The starting design was a 90-residue helical minibinder set against a GIY-YIG domain-containing protein from Sphingomonas sanguinis. All structures and binding effects described here came from computer models, not from measurements.

Target sequence: MIEAELQSLDFSLWAKIQLKHDRLRFDYKARPADRREGFVYAWVWTTSDGQAKEICYVGKAGGTLAARAGQHREGFKGNGRGGALAASIRPCLADGEMWVWARHSAEQEIFGQRVSLCASEELALFGRLKPSWNKLLPKR

Starting binder sequence: MFKDFAKDELGKVEAMKGKSREERIKMAGNVLDNIDEEATNAKKFGEATEEEVQEVIKALAKVFPDISEEEIKKAYKEIEEEDEEFDAQQ

Predicted structure:
Amino acid sequence: MIEAELQSLDFSLWAKIQLKHDRLRFDYKARPADRREGFVYAWVWTTSDGQAKEICYVGKAGGTLAARAGQHREGFKGNGRGGALAASIRPCLADGEMWVWARHSAEQEIFGQRVSLCASEELALFGRLKPSWNKLLPKR
Amino acid sequence: MFKDFAKDELGKVEAMKGKSREERIKMAGNVLDNIDEEATNAKKFGEATEEEVQEVIKALAKVFPDISEEEIKKAYKEIEEEDEEFDAQQ
């Protein structure tokens, strides 16, 4: 089960993605500590029957989740990966809901600096969760 | 905290120093959009008041003396109106 696997990886439900005037909005269902930085997250499509059906997208936030949400909003109208995400999410929202599950990534001290492992965790999760959209997005 | 989020967002506008007037207004409008979302969520969880939100909006309007609060709100409104026209075509 998608939800059970995400929970086993210490993901928790964070927000529901909505389109308001064709603009992304994140409606928080939980409030992570505002200043925590370094997260991985997954966009999980839930059909009208209430079942999680697909892990669509996996990403990371080097800073806060709120800052990353803003980056998604800004990119949604662009021609790159943000625009491709826009094209992918619209039909999903017509037939269901998109939920964001998030995990505060592990931290490590490297060269005397506290560093989030979110980039490494994101890479591992591509193999572990096999999100359906990431390989289809434009290369950077 | 809402104020810490807002401080980071205001920094994005401040970083536009030296850019054209239009670019600075557009960034300020985008930042207002981000502040609106965070304010909506923060108020839902009792973590911000309307007074705190308005204080942040006033601070945003003061970043560049040649750009008014009215211009920033218009830039945000223009983004929203464009989205509405796009939605209506779909």

The binder's second helix lay along a target strand running from R23 to Y28. Its acidic side chains paired with the target's R23, R25 and R73, while its far end reached the loop carrying target R31. The binder's first helix touched target A66, and its fourth helix lay near target R23 and R25. Each variant was built on the working design, the best so far, and its substitutions were kept only if predicted binding improved.

The first variant changed N to W at position 41, in the second helix. N41 had hydrogen-bonded to the backbone of target F26 and Y28 and rested against Y28. From what the model said, the substitution likely diminished binding greatly. No reliable bound arrangement emerged. A small amide can both donate and accept hydrogen bonds along a strand edge, and a bulky indole probably could not take over that job.

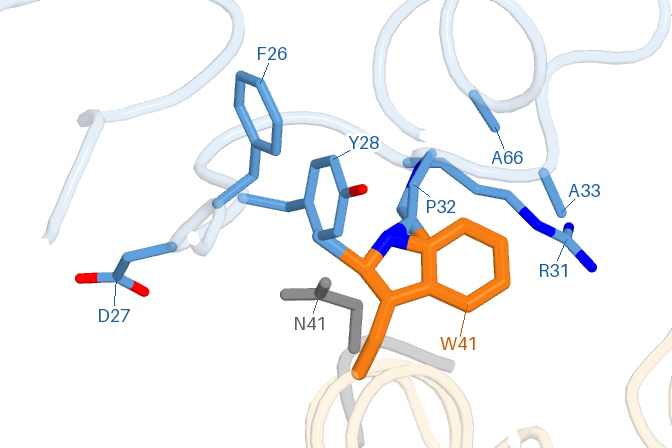
N to W at position 41 near target F26, Y28 and R31, with the old side chain gray, the new one orange and target residues blue. Each close-up shows one of several predicted models, with close polar atoms joined by dashes; the discussion ignores those that don't recur across predictions.

The next variant paired F to Y at position 45 with D to K at position 83. F45, in the second helix, had lain against target Y28, A30 and R31, and D83, in the fourth, had formed salt bridges with target R23 and K77. Predicted binding went down sharply, and the model could not place the binder with confidence. A lysine facing basic residues may have been repelled, though the added hydroxyl at 45 could also have contributed.

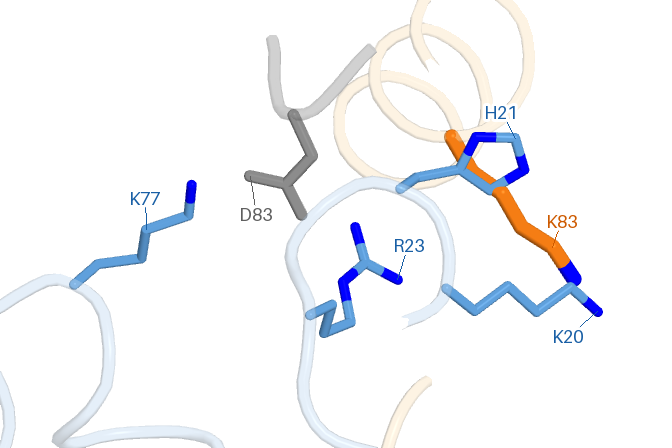
D to K at position 83, overlaid on the earlier pose beside target K20, R23 and K77.

D to L at position 33 came with N to S at position 41. In the second helix, D33 had paired with target R23 and R25, and N41 with the strand backbone. Checked in silico, this looked like a major downgrade, with no dependable docking. Leucine cannot form salt bridges and serine may have been too short to reach the backbone, so either could have been responsible.

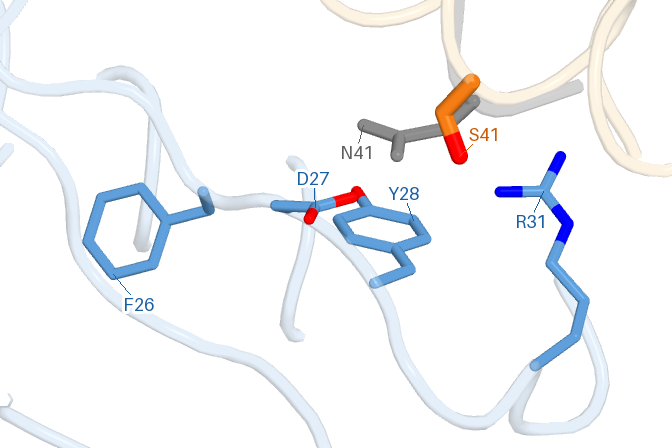
N to S at position 41, overlaid on the earlier pose beside target F26, D27 and Y28.

Another variant combined D to Y at position 33 with E to F at position 38. D33 had engaged target R23 and R25, while E38, further along the helix, had bonded to target Y28 and R31. With these substitutions, computed binding came out far weaker than for the working design. The complex had no well-defined geometry, plausibly because uncharged rings had replaced carboxylates on an arginine-rich surface.

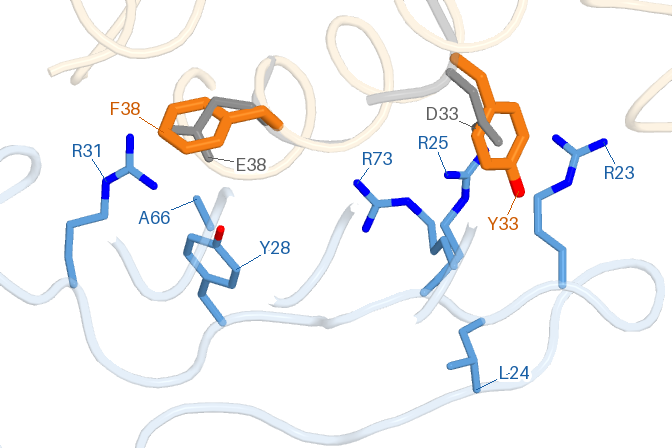
D to Y at position 33 and E to F at position 38, overlaid on the earlier pose near target R23, R25, Y28 and R31.

Next came D to E at position 36, where the second helix had made a salt bridge to target R25. Under this substitution, predicted affinity went up greatly, and the variant became the working design. E36 kept that bridge. Elsewhere, binder K12 paired with target E74, and binder E82 bonded to target R23 and the backbone of H21. Binder Y76 lost its hydrogen bond to R25, and binder D87 no longer sat close to the like-charged target D22. The extra methylene may have let the binder settle more favorably while still reaching R25.

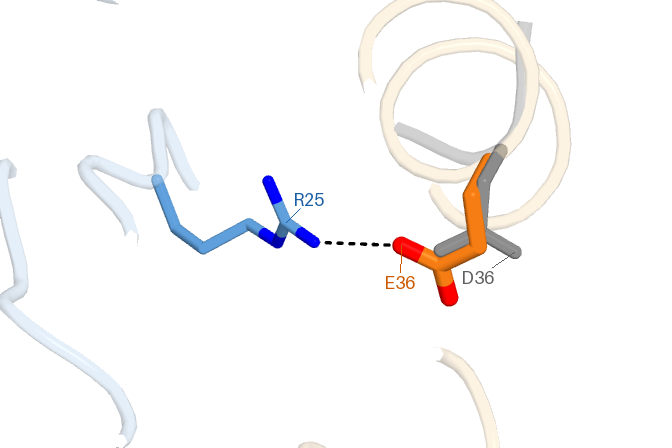
D to E at position 36 beside target R25.

In the fourth helix, I to M at position 79 was tried with E to K at position 82. I79 had leaned on target R23, and E82 had bonded to R23 and the H21 backbone. In this variant, the binder's modelled hold was much weaker. M79 only grazed R23, and K82 found no lasting partner. Binder D83 moved from target K20 to K77, and the bridge from E36 to target R25 disappeared. Both substitutions loosened contact with R23, so this variant could not apportion the loss.

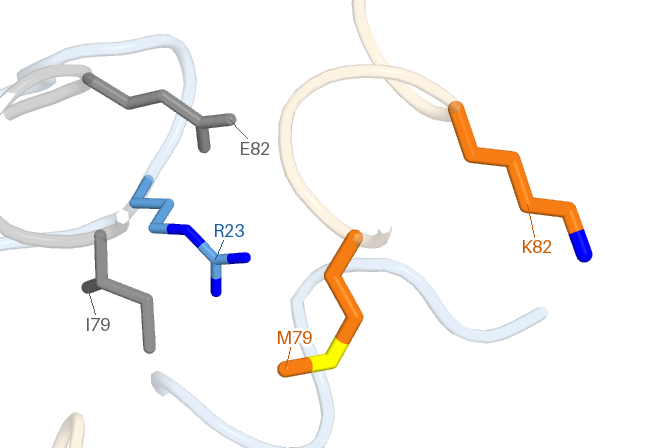
I to M at position 79 and E to K at position 82 near target R23, with the earlier binder overlaid on the new pose.

N to D at position 41 was then combined with E to R at position 47. N41 had held the strand backbone, and E47, in the loop after the second helix, had paired with target R31. From what the model said, the pair likely weakened binding severely. The binder's position was left uncertain. Aspartate lacks the amide's hydrogen-bond donor, and arginine would face another positive charge, so both were plausible causes.

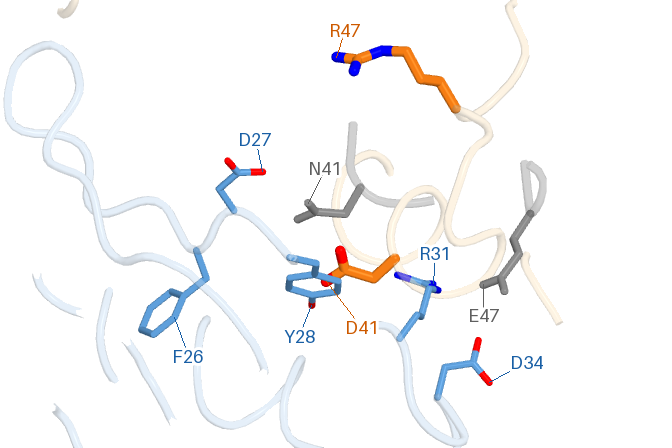
N to D at position 41 and E to R at position 47, overlaid on the earlier pose near target F26, Y28 and R31.

E to K at position 82 was also tested alone, replacing the glutamate that met target H21 and R23. Predicted binding went down steeply, and no convincing complex formed. This charge reversal was therefore enough to do harm without the substitution at 79, probably by turning attraction to R23 into repulsion.

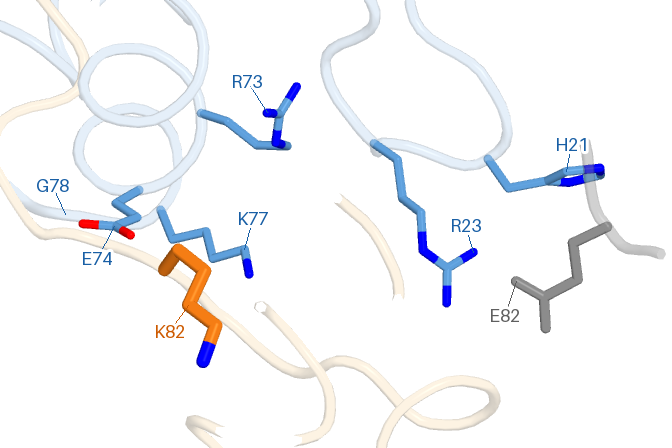
E to K at position 82, overlaid on the earlier pose near target H21, R23 and K77.

The following variant changed F to Y at position 86, in the fourth helix, where the ring had rested on target L19 and K20. Checked in silico, it looked like a large downgrade. The binder shifted, and Y86 landed on target G83 and A84. Binder N30, E36 and E82 lost their contacts with target E74, R25 and the H21 backbone, respectively. The original site may have had no room or bonding partner for a hydroxyl.

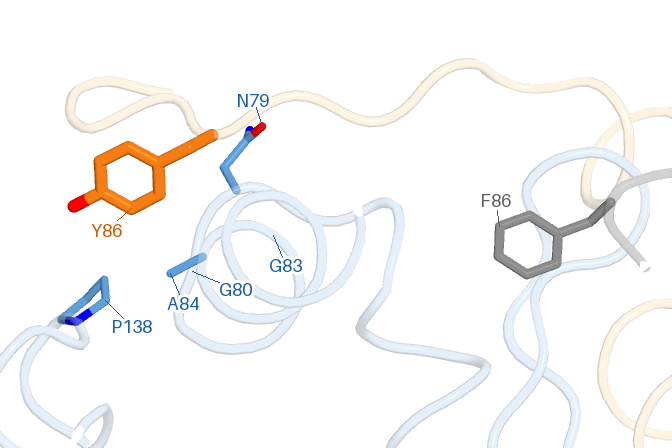
F to Y at position 86 near target G83 and A84, with the earlier binder overlaid on the new pose.

I to M at position 79 was tried by itself, altering the side chain that lay against target R23. With it, computed binding came out far weaker than for the working design. The binder moved, and M79 only brushed target R23 and K77. Binder Y76 and E80 took up contacts with R23, but E36 and E82 lost their salt bridges. Compact, branched isoleucine perhaps supported the arrangement better than flexible methionine.

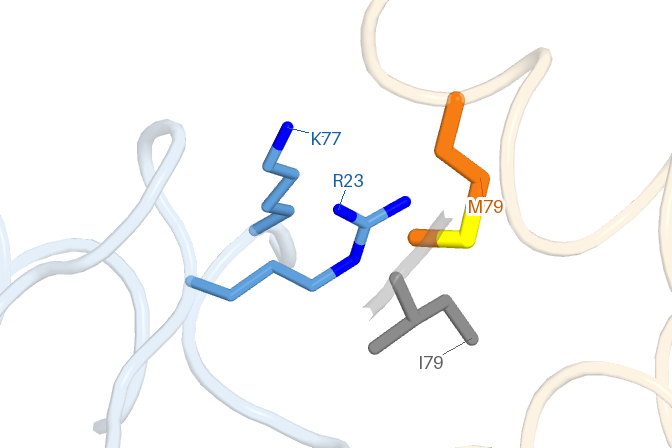
I to M at position 79 near target R23 and K77, with the earlier binder overlaid on the new pose.

F to A at position 5 came with A to W at position 42. F5, in the first helix, had touched target A66, while A42, in the second, had scarcely reached target R31. Under these substitutions, predicted affinity fell a long way. A5 made no consistent contact, whereas W42 lay against target P32 and A33. Binder D4 lost touch with target R35, and binder D33 with R73. The new tryptophan packing may have failed to offset the lost ring, or may itself have disturbed the fit.

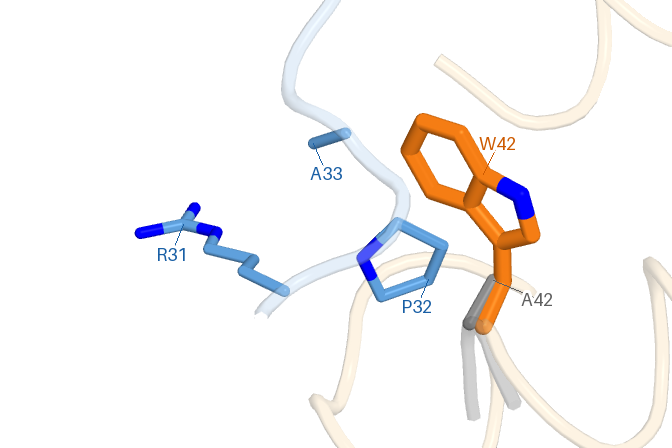
A to W at position 42 beside target R31, P32 and A33.

Neighbors in the second helix were changed next, E to V at position 36 and E to D at position 37. E36 had paired with target R25, and E37 had contacted R25, R73 and the F26 backbone. In this variant, the modelled hold on the target was far weaker, with no trustworthy placement. Valine removed a charge and aspartate shortened a side chain's reach, but their effects could not be separated.

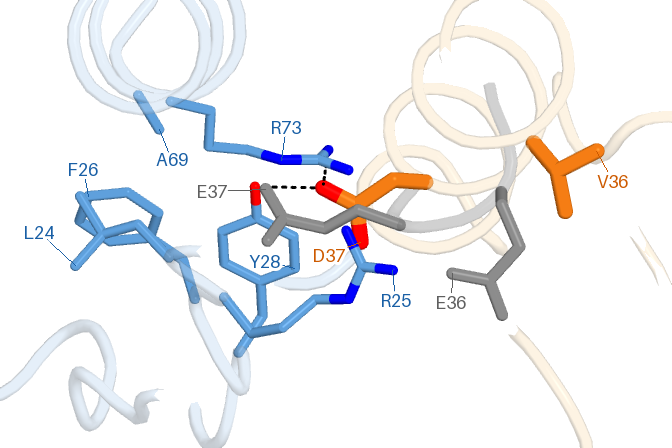
E to V at position 36 and E to D at position 37 near target R25, F26 and R73.

E to N at position 37 was paired with I to F at position 67. E37 had bonded to target R73 and the F26 backbone, while I67, in a binder loop, had no regular contact with the target. From what the model said, the pair likely enhanced binding, and it was carried into the working design. N37 kept the backbone bond and the packing against R25 and R73, and exchanged the R73 salt bridge for a hydrogen bond. Binder E38 gained packing on target Y28, binder D33 lost its bridge to R73, and F67 stayed off the interface. An amide may suit this strand edge, but neither substitution was tested alone.

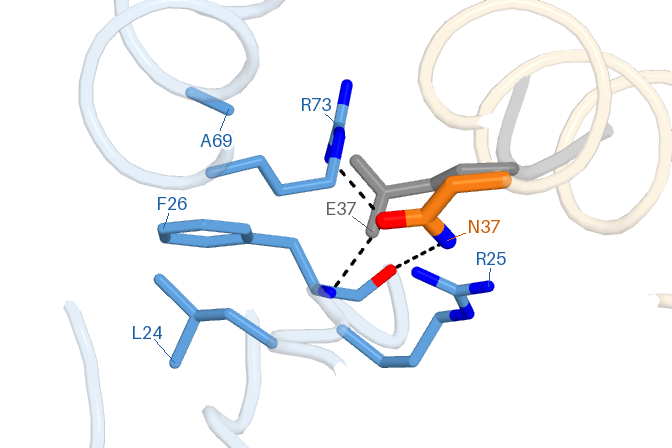
E to N at position 37 near target R25, F26 and R73.

D to G at position 33 then came with E to A at position 38. D33 had bridged target R23 and R25, and E38 had bonded to and lain against target Y28. Predicted binding went down heavily, and the model found no clear way to dock the binder. Both polar contacts had been stripped away, and glycine may also have destabilized the helix.

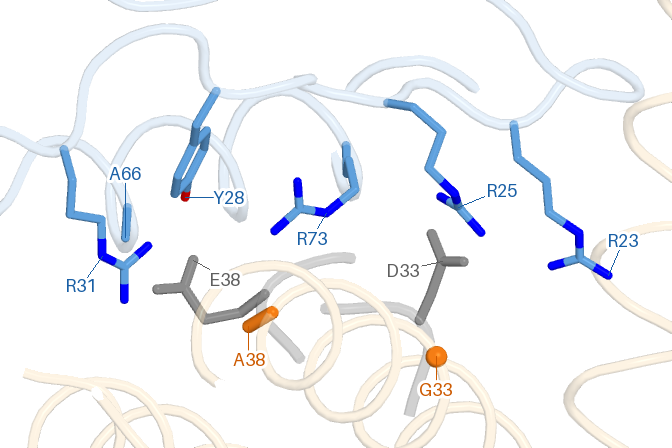
D to G at position 33 and E to A at position 38, overlaid on the earlier pose near target R23, R25 and Y28.

Another variant joined D to M at position 33 with E to Y at position 47. These acids had paired with target arginines, D33 with R23 and R25, and E47 with R31. Checked in silico, the combination looked like a substantial downgrade. M33 rested on R23, and Y47 on target R31 and P32. Binder D83 gained a bridge to R23, while E82 lost its bond to the target H21 backbone. Packing against the arginines seemed a poor replacement for pairing with their charges.

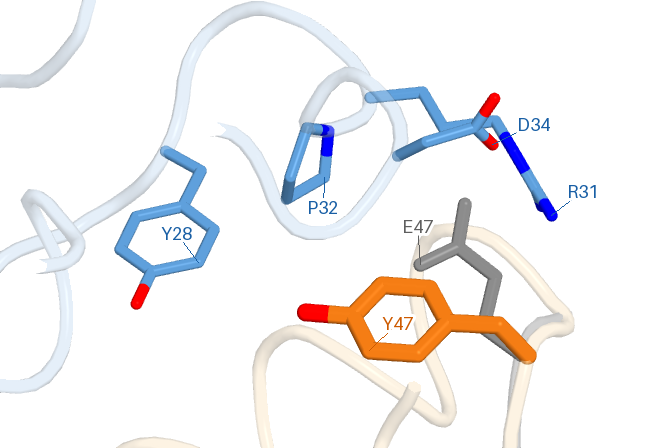
E to Y at position 47 beside target Y28, R31 and P32.

E to A at position 9 was combined with I to A at position 79. E9, in the first helix, had sat close to the like-charged target E74, and I79 had lain against target R23. With these substitutions, computed binding came out much weaker than for the working design. Neither alanine kept a stable contact, although binder M1 reached target P32. Lost packing at 79 would fit the methionine result, but position 9 could also have mattered.

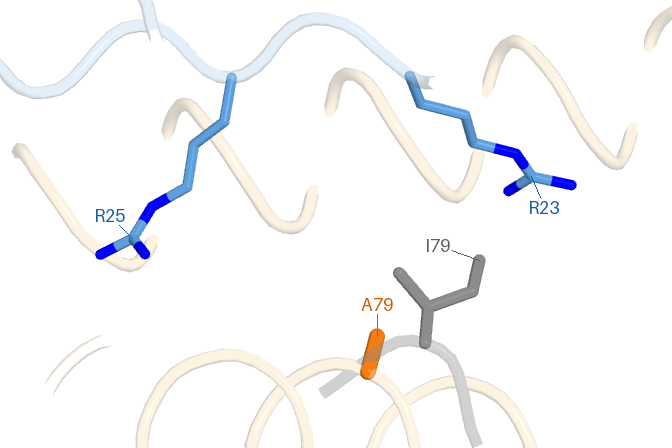
I to A at position 79 near target R23 and R25.

N to V at position 41 replaced the amide that bonded to the backbone of target F26 and Y28. Under this substitution, predicted affinity dropped sharply. V41 touched target Y28 and R31 but made no backbone bonds, and binder F45 lost contact with target A30. Since valine is close to asparagine in size, the missing hydrogen bonds seemed a likelier cause than bulk.

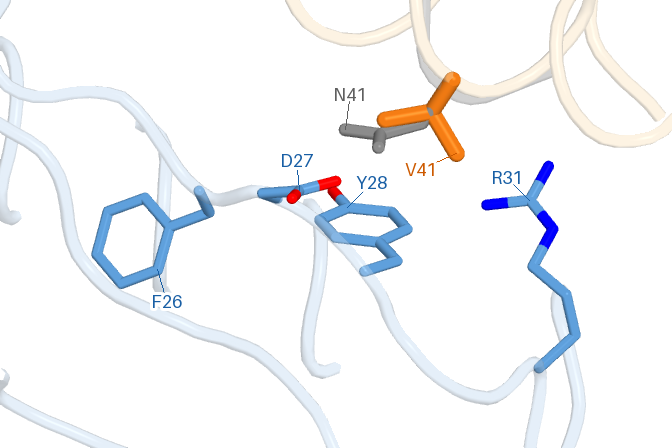
N to V at position 41 beside target F26, Y28 and R31.

E to Q at position 9 neutralized the side chain near target E74. In this variant, the binder's modelled hold was far weaker. Q9 had no persistent contact with the target. Removing an apparent repulsion might have been expected to help, and the contacts did not explain the loss.

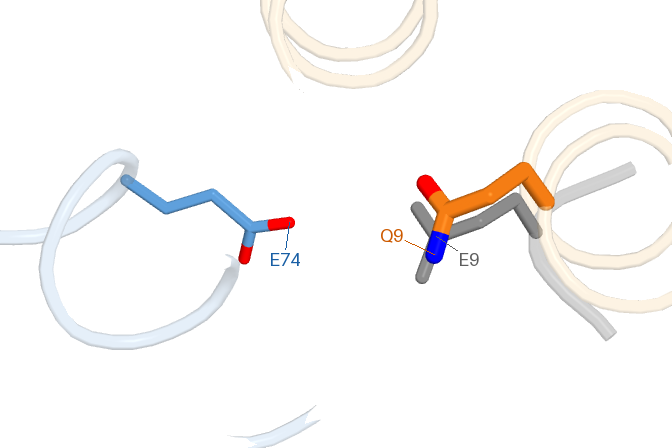
E to Q at position 9 near target E74.

The best design overall carried D to E at position 36, E to N at position 37 and I to F at position 67. It was predicted to bind far better than the starting design, with a confidently modelled interface.

Final binder sequence: MFKDFAKDELGKVEAMKGKSREERIKMAGNVLDNIENEATNAKKFGEATEEEVQEVIKALAKVFPDFSEEEIKKAYKEIEEEDEEFDAQQ

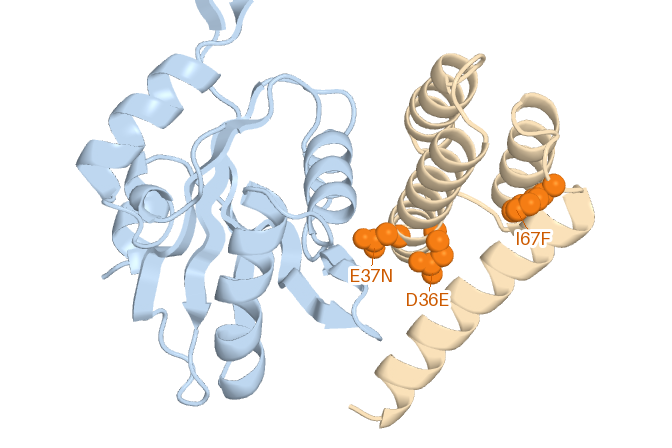
The final complex, with the target pale blue, the binder pale orange and side chains that differ from the start shown as orange spheres.

The predictions favored a binder that hydrogen-bonded to the target's strand edge and met the surrounding arginines with acids. At the center, binder N41 held the backbone of target F26 and Y28, and every variant replacing it fared poorly. Binder N37 also bonded to that edge, although its benefit was seen only together with F67. Glutamate was preferred to aspartate at binder position 36, facing target R25, and to lysine at 82, facing R23. Variants tested only in pairs also pointed toward keeping binder D33 by target R23 and R25, E38 by Y28, and E47 by R31.

For packing, the models favored binder I79 against target R23 and F86 against L19 and K20, with F5 and F45 retained on less direct evidence. They argued against placing positive charge opposite the target's arginines, trading polar bonds for hydrophobic bulk, or assuming that a conservative substitution was harmless. Even binder E9, despite its like-charged neighbor on the target, was predicted to be worth keeping.